Fitting a nanobody to a translation elongation factor-like protein

The site on this translation elongation factor-like protein from Chloroflexota posed a problem of mixed chemistry. Nonpolar side chains on its strands and loops lay among acidic and basic ones, so a binder had to cover greasy patches without burying a charge that lacked a partner.

Target sequence: MSEVEIGKVTDFFAKPVVAGIQLSSALRIGDKIHVKGNSTDMELTVKSMQIERVSVTEGKPGDIVGVEVPDRVRRGDKVYRITEGP

Starting nanobody sequence: QVQLVESGGGLVQAGGSLRLSCAASGSVYNIVLMGWYRQAPGKQREVVATSLESGTTYYADSVKGRFTISRDNDKNTVDLQMNNLKPEDTADYYCRALLAVSEYDADGYWGQGTQVTVSS

The two are predicted to dock like this:
């Protein structure tokens, strides 16, 4: 497994449990990500993604995307894509 | 303001099943997720499964296909059906609830924990 940093959490919305993530690399529905910070250590497969409340299947570098997450995350948490590496 | 009461832990042989239950009481009208975490000796607490108000469920990869989370929003309960248990599932299991509050609120609420021991 390898992890590549692809963004950071800029916001959290408790209803409907969504992280705002500023992307530095592309992110797609189905990608596995790892969110890590001082109080956060969780993995998830991206099931939904929104830009400006519109559902999308891909976010690009520079986008701020909304991603439903398993639990609270905090601003500044780093977001990594997990890949089954060579 | 919210109290979480867990039940259902215990000792079970590998391959067996247990069902954990958790009921929330108190100021429960703003609960936006309920779920289960676990902590094995010498390890960090990790998410096992969560059930969001939206209906979405999340599972740790290590429990997918074996554990099923179910939530009753009317009763503010969350259950975890654990099947095909393995020794590595041995841990203290904690009920978790998060409320719809500002970003400066505490991490939400935790139960006192219930021990699950899976013997080989």

Every structure and effect described here came from computer prediction, not from measurement. Residues are numbered sequentially along each chain, without an antibody scheme. Each candidate was made by editing the baseline, the best nanobody so far, and was compared with it.

The first candidate changed T to F at position 50 in CDR2, where the threonine rested against the target's P70 and hydrogen bonded to its backbone. Predicted affinity fell sharply, and no reliable complex emerged. Phenylalanine cannot make that bond, and its ring was probably too large for the space.

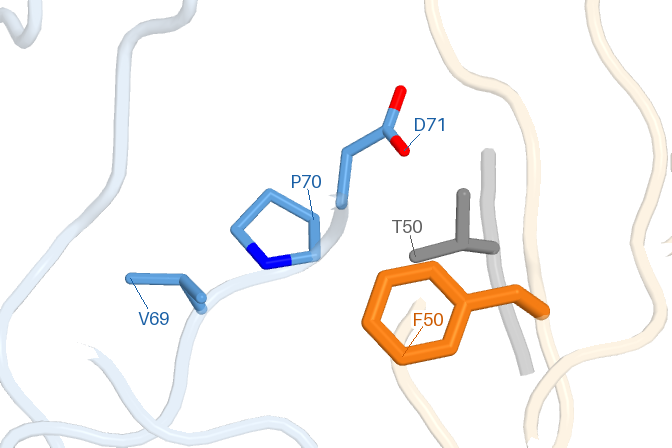
The T to F edit at position 50 near the target's V69, P70 and D71, with the old side chain gray, the new one orange and target residues blue. These views use one predicted model apiece and draw its polar contacts as dashes; some don't hold up in repeat predictions, and the text doesn't count them.

The next combined T to S at position 56 in CDR2 with three CDR3 edits: L to P at 98, Y to Q at 104 and D to A at 107. The binder's T56 had packed and hydrogen bonded against the target's E68, L98 had touched the target's F12, and D107 had formed a salt bridge with its R74. Y104 had no stable partner. This candidate badly underperformed in silico and had no dependable placement. Lost packing, a lost charge pair or proline's constraint on the backbone could each have contributed.

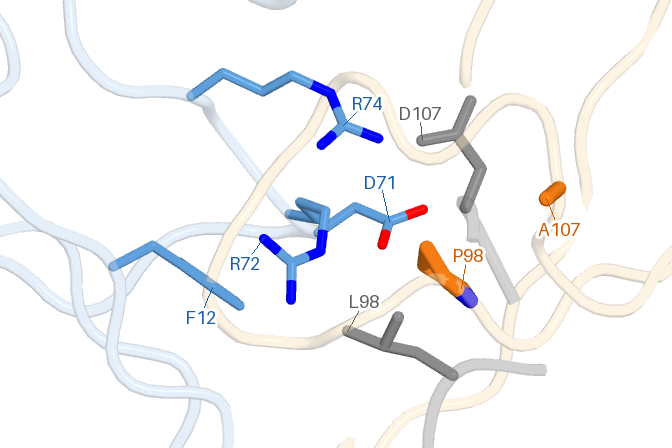
The L to P edit at 98 and D to A edit at 107, with the target's F12, D71, R72 and R74.

E to V at position 103 replaced a CDR3 glutamate that only grazed the target's R72. Predicted binding was essentially unchanged, and the edit was not kept. The valine made no lasting contact, and the glutamate's charge had apparently contributed little.

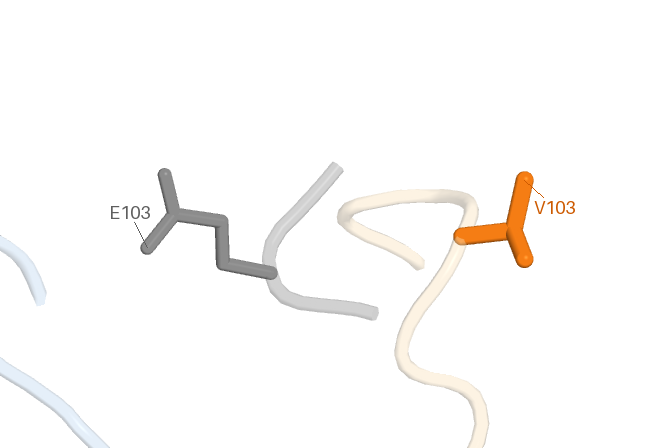
The E to V edit at position 103.

V to L at position 101 enlarged a CDR3 residue with no consistent target contact. Computed binding stayed about level, so the baseline stood. Leucine found no partner either, which likely left its extra carbon with nothing to bury.

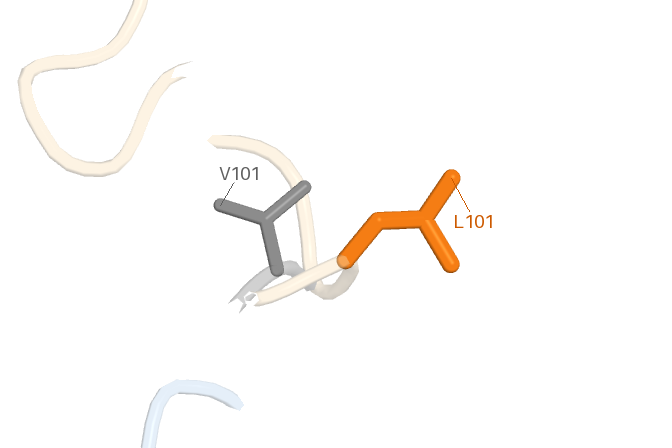
The V to L edit at position 101.

Y to F at position 58 removed a hydroxyl from CDR2. The tyrosine had lain against the target's L44, K47, E68, V69 and P70 and hydrogen bonded to the E68 backbone. Predicted affinity rose, and this became the baseline. The phenylalanine still packed against L44, E68, V69 and P70, without the hydrogen bond. A buried hydroxyl must give up its bonds to water, and here it may have cost more than it earned.

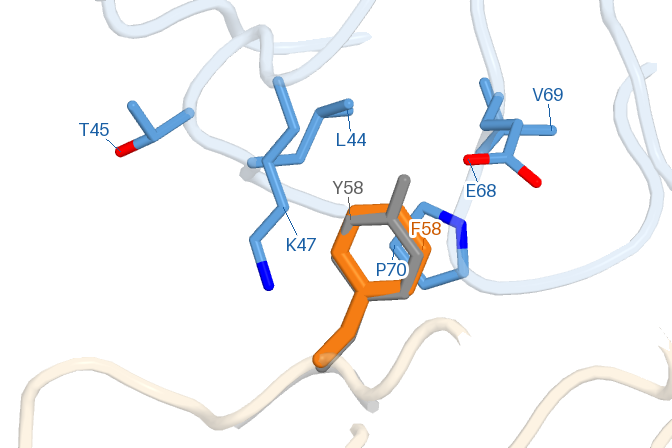
The Y to F edit at position 58, with the target's L44, K47, E68, V69 and P70.

L to I at position 98 altered only the branching of the CDR3 side chain that met the target's F12. The result was expected to be a much weaker binder and was set aside. Isoleucine still touched F12, so the contacts did not explain the drop. Branching next to the backbone may have disturbed the loop.

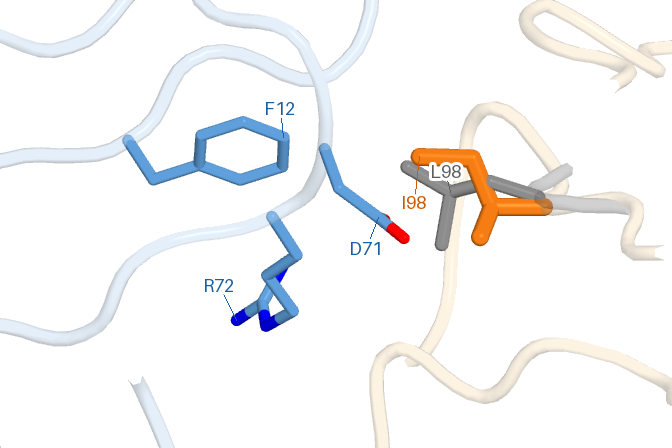
The L to I edit at position 98, with the target's F12, D71 and R72.

F to R at position 58 put a positive charge in place of the CDR2 ring lying on the target's L44, E68, V69 and P70. Computed binding went down steeply, with no trustworthy arrangement of the two proteins. Although E68 offered an opposite charge, this largely nonpolar patch probably could not repay arginine for shedding its water.

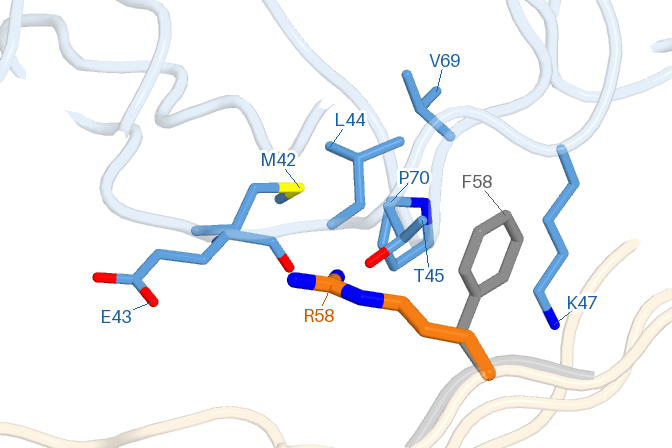
The F to R edit at position 58, with the target's E43, L44, K47, V69 and P70.

A to R at position 106 changed a CDR3 residue whose backbone hydrogen bonded to the target's R72. It performed about as well as the baseline in silico and was not adopted. The bond survived, and the arginine added packing against R72 but came near the target's positive R74. Gain and repulsion may have cancelled.

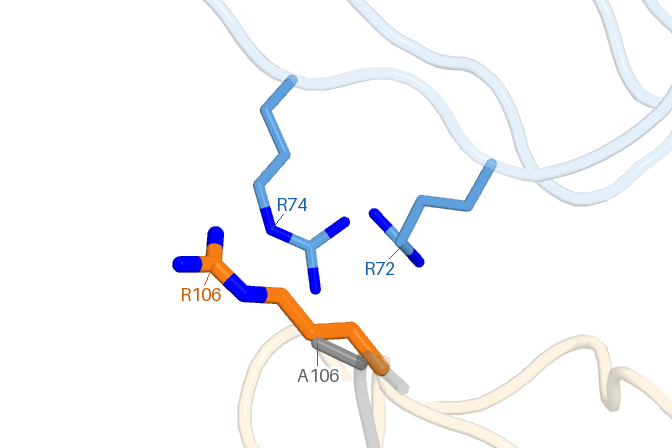
The A to R edit at position 106, with the target's R72 and R74.

Another candidate carried Y to S at position 29 and N to D at 30 in CDR1, T to I at 57 in CDR2, and Y to K at 104 in CDR3. Of the old residues, only T57 held a steady contact, a hydrogen bond from its backbone to the target's K47. Predicted binding was improved, and all four edits entered the baseline. I57 retained the bond, while the other three still had no regular partner. The contacts offered no explanation, and no single edit could take the credit.

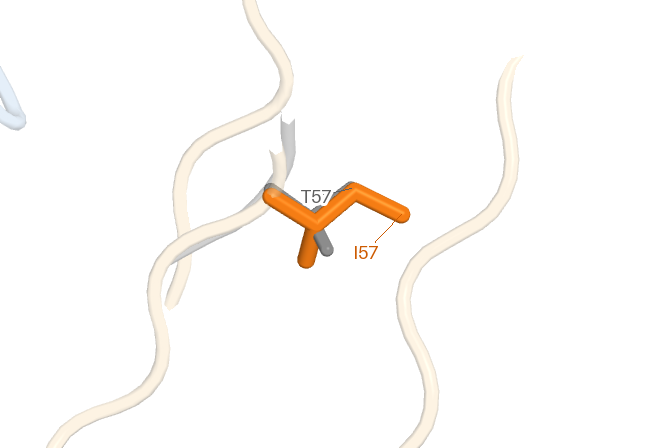
The T to I edit at position 57.

L to V at position 99 shortened a CDR3 residue that just brushed the target's A14. This candidate outperformed the baseline in silico and replaced it. The valine had no steady contact, but much changed elsewhere. The binder's D30 and K104 formed salt bridges with the target's K15 and D11 respectively, and its E103 made a backbone-to-backbone hydrogen bond with A14. Meanwhile, the binder's L98, A106 and D107 lost their respective contacts with the target's F12, R72 and R74. The smaller residue probably let CDR3 settle differently, bringing the previously introduced charges into play.

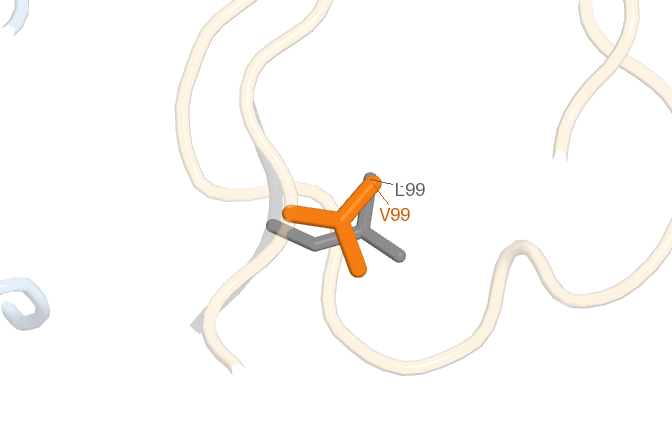
The L to V edit at position 99.

F to I at position 58 exchanged the CDR2 ring, which in this baseline covered the target's L44, K47, E68, V69 and P70, for a branched aliphatic group. Predicted binding was greatly reduced. Isoleucine reached only V69 and P70, suggesting that being hydrophobic was not enough without the ring's breadth.

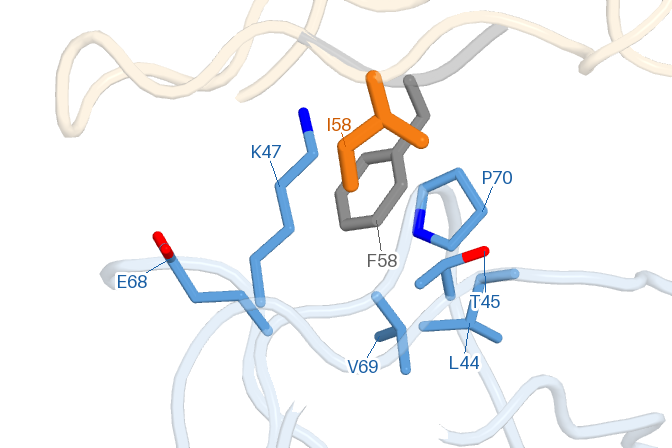
The F to I edit at position 58, with the target's L44, K47, E68, V69 and P70.

L to I at position 52 in CDR2 was then tried with R to N at 96, E to L at 103 and K to I at 104 in CDR3. The binder's L52 had packed against the target's V17 and E68, R96 had paired with its D71, and E103 had bonded to its A14 backbone. K104 had paired with the target's D11 and touched F13, while lying near the like-charged R75. Predicted affinity fell a long way, and no convincing complex formed. Removing two salt bridges was a plausible cause, though the four edits could not be judged separately.

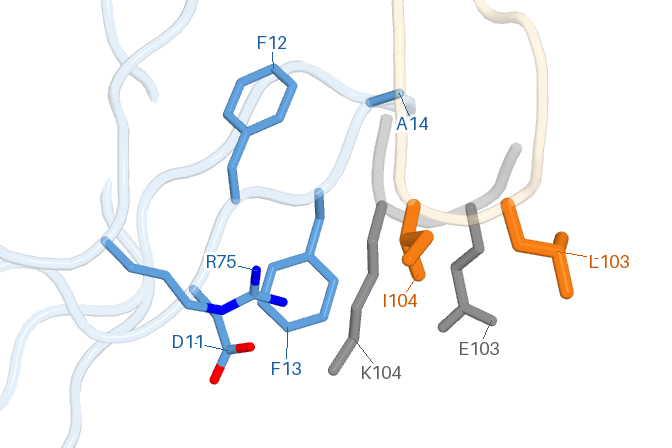
The K to I edit at 104 and E to L edit at 103, with the target's D11, F13, A14 and R75.

S to G at position 102 removed a CDR3 side chain at a spot only lightly touching the target's A14. Computed binding hardly moved, and the serine stayed. Glycine kept the same faint contact, so the hydroxyl seemed dispensable.

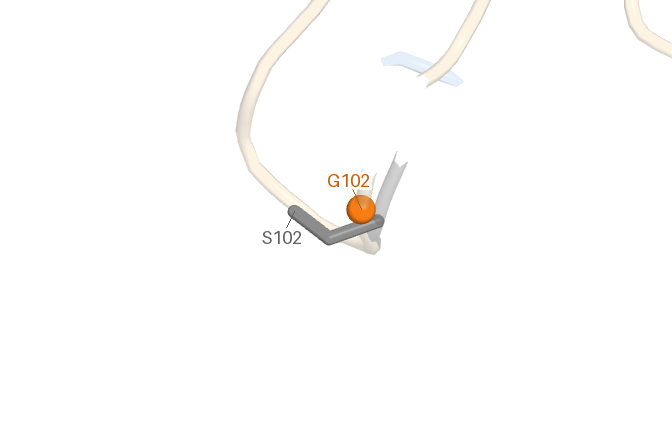
The S to G edit at position 102.

D to E at position 105 lengthened a CDR3 acid that formed a salt bridge with the target's R72. The candidate was expected to bind about as well as the baseline and was not carried forward. Glutamate merely skimmed the target's A14 and R72, implying that this bridge added little.

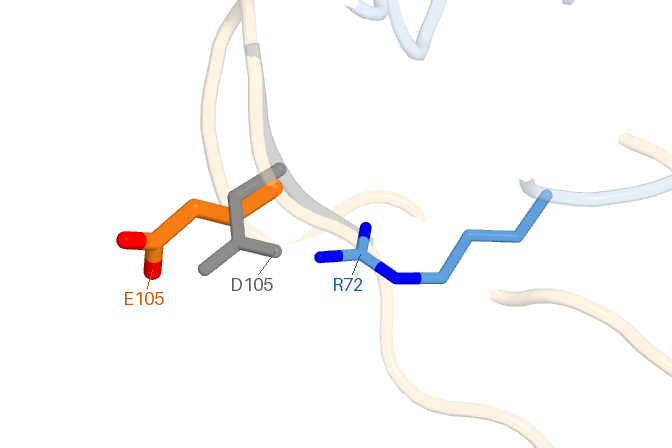
The D to E edit at position 105, with the target's R72.

F to E at position 58 placed an acid where the CDR2 ring met the target's L44, K47, E68, V69 and P70. Predicted binding dropped heavily, and the nanobody could not be placed reliably. K47 was a possible partner, but losing the ring and bringing a negative charge near E68 likely outweighed it.

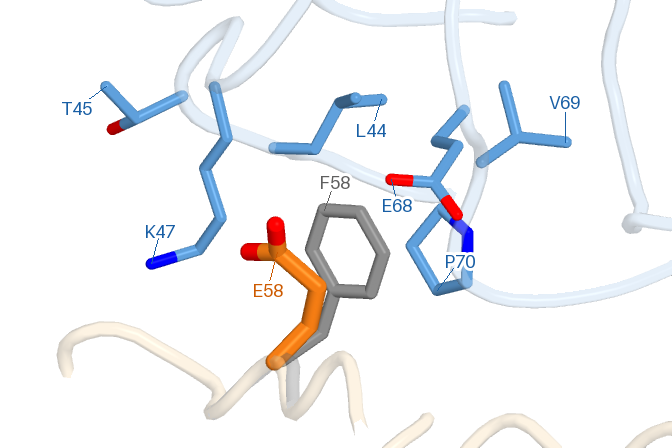
The F to E edit at position 58, with the target's L44, K47, E68, V69 and P70.

F to L at position 58 offered that same patch a different nonpolar shape in place of the ring. It underperformed in silico by a wide margin. Leucine touched the target's K47, V69 and P70 but missed L44 and E68. The binder's T50 also lost its hydrogen bond to the P70 backbone, and its L33 shifted from the target's D71 to P70. Like isoleucine, leucine apparently could not stand in for a flat ring.

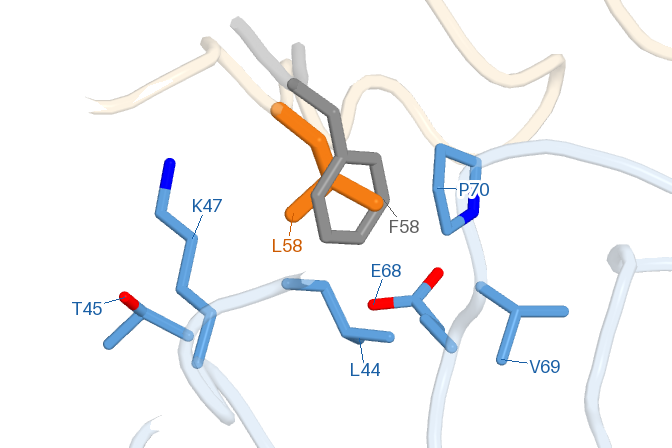
The F to L edit at position 58, with the target's L44, K47, E68, V69 and P70.

The best design was therefore the baseline carrying Y to S at 29, N to D at 30, T to I at 57, Y to F at 58, L to V at 99 and Y to K at 104. Its interface was confidently modelled, and it was expected to be a much stronger binder than the starting nanobody.

Final nanobody sequence: QVQLVESGGGLVQAGGSLRLSCAASGSVSDIVLMGWYRQAPGKQREVVATSLESGTIFYADSVKGRFTISRDNDKNTVDLQMNNLKPEDTADYYCRALVAVSEKDADGYWGQGTQVTVSS

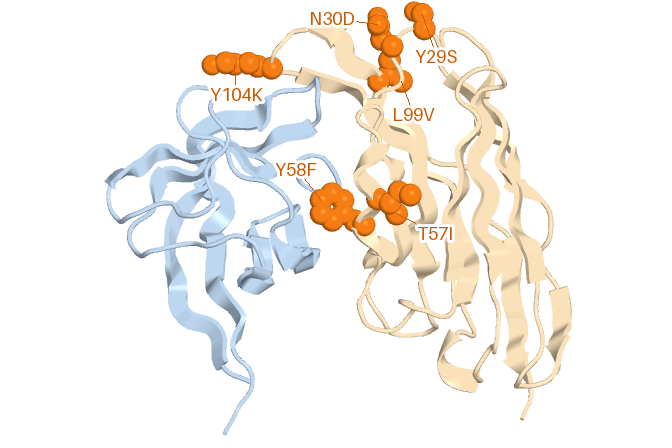
The whole final complex, with the target pale blue, the binder pale orange and side chains that differ from the start as orange spheres.

Above all, the predictions favored an aromatic ring at binder position 58, spread over the target's L44, K47, E68, V69 and P70. Phenylalanine did better than tyrosine, while the aliphatic and charged replacements did far worse. They also favored small, polar threonine at 50 over a bulky ring, leucine over isoleucine at 98, where it finally lay against the target's R72, and valine over leucine at 99.

Around this core, the favored model placed the binder's nonpolar V32 and L52 on the target's V17, the hydroxyls of S54 and T56 on its E68, and Y37 and R96 on its D71. The binder's D30, D61 and K104 paired with the target's K15, K32 and D11 respectively. None of these positions was tested alone, so their chemistry was a pattern to preserve rather than an established requirement. Single edits at 101, 102, 103, 105 and 106 made little predicted difference. The changes to avoid were bulk at 50, early branching at 98 and, most consistently, loss of the ring at 58.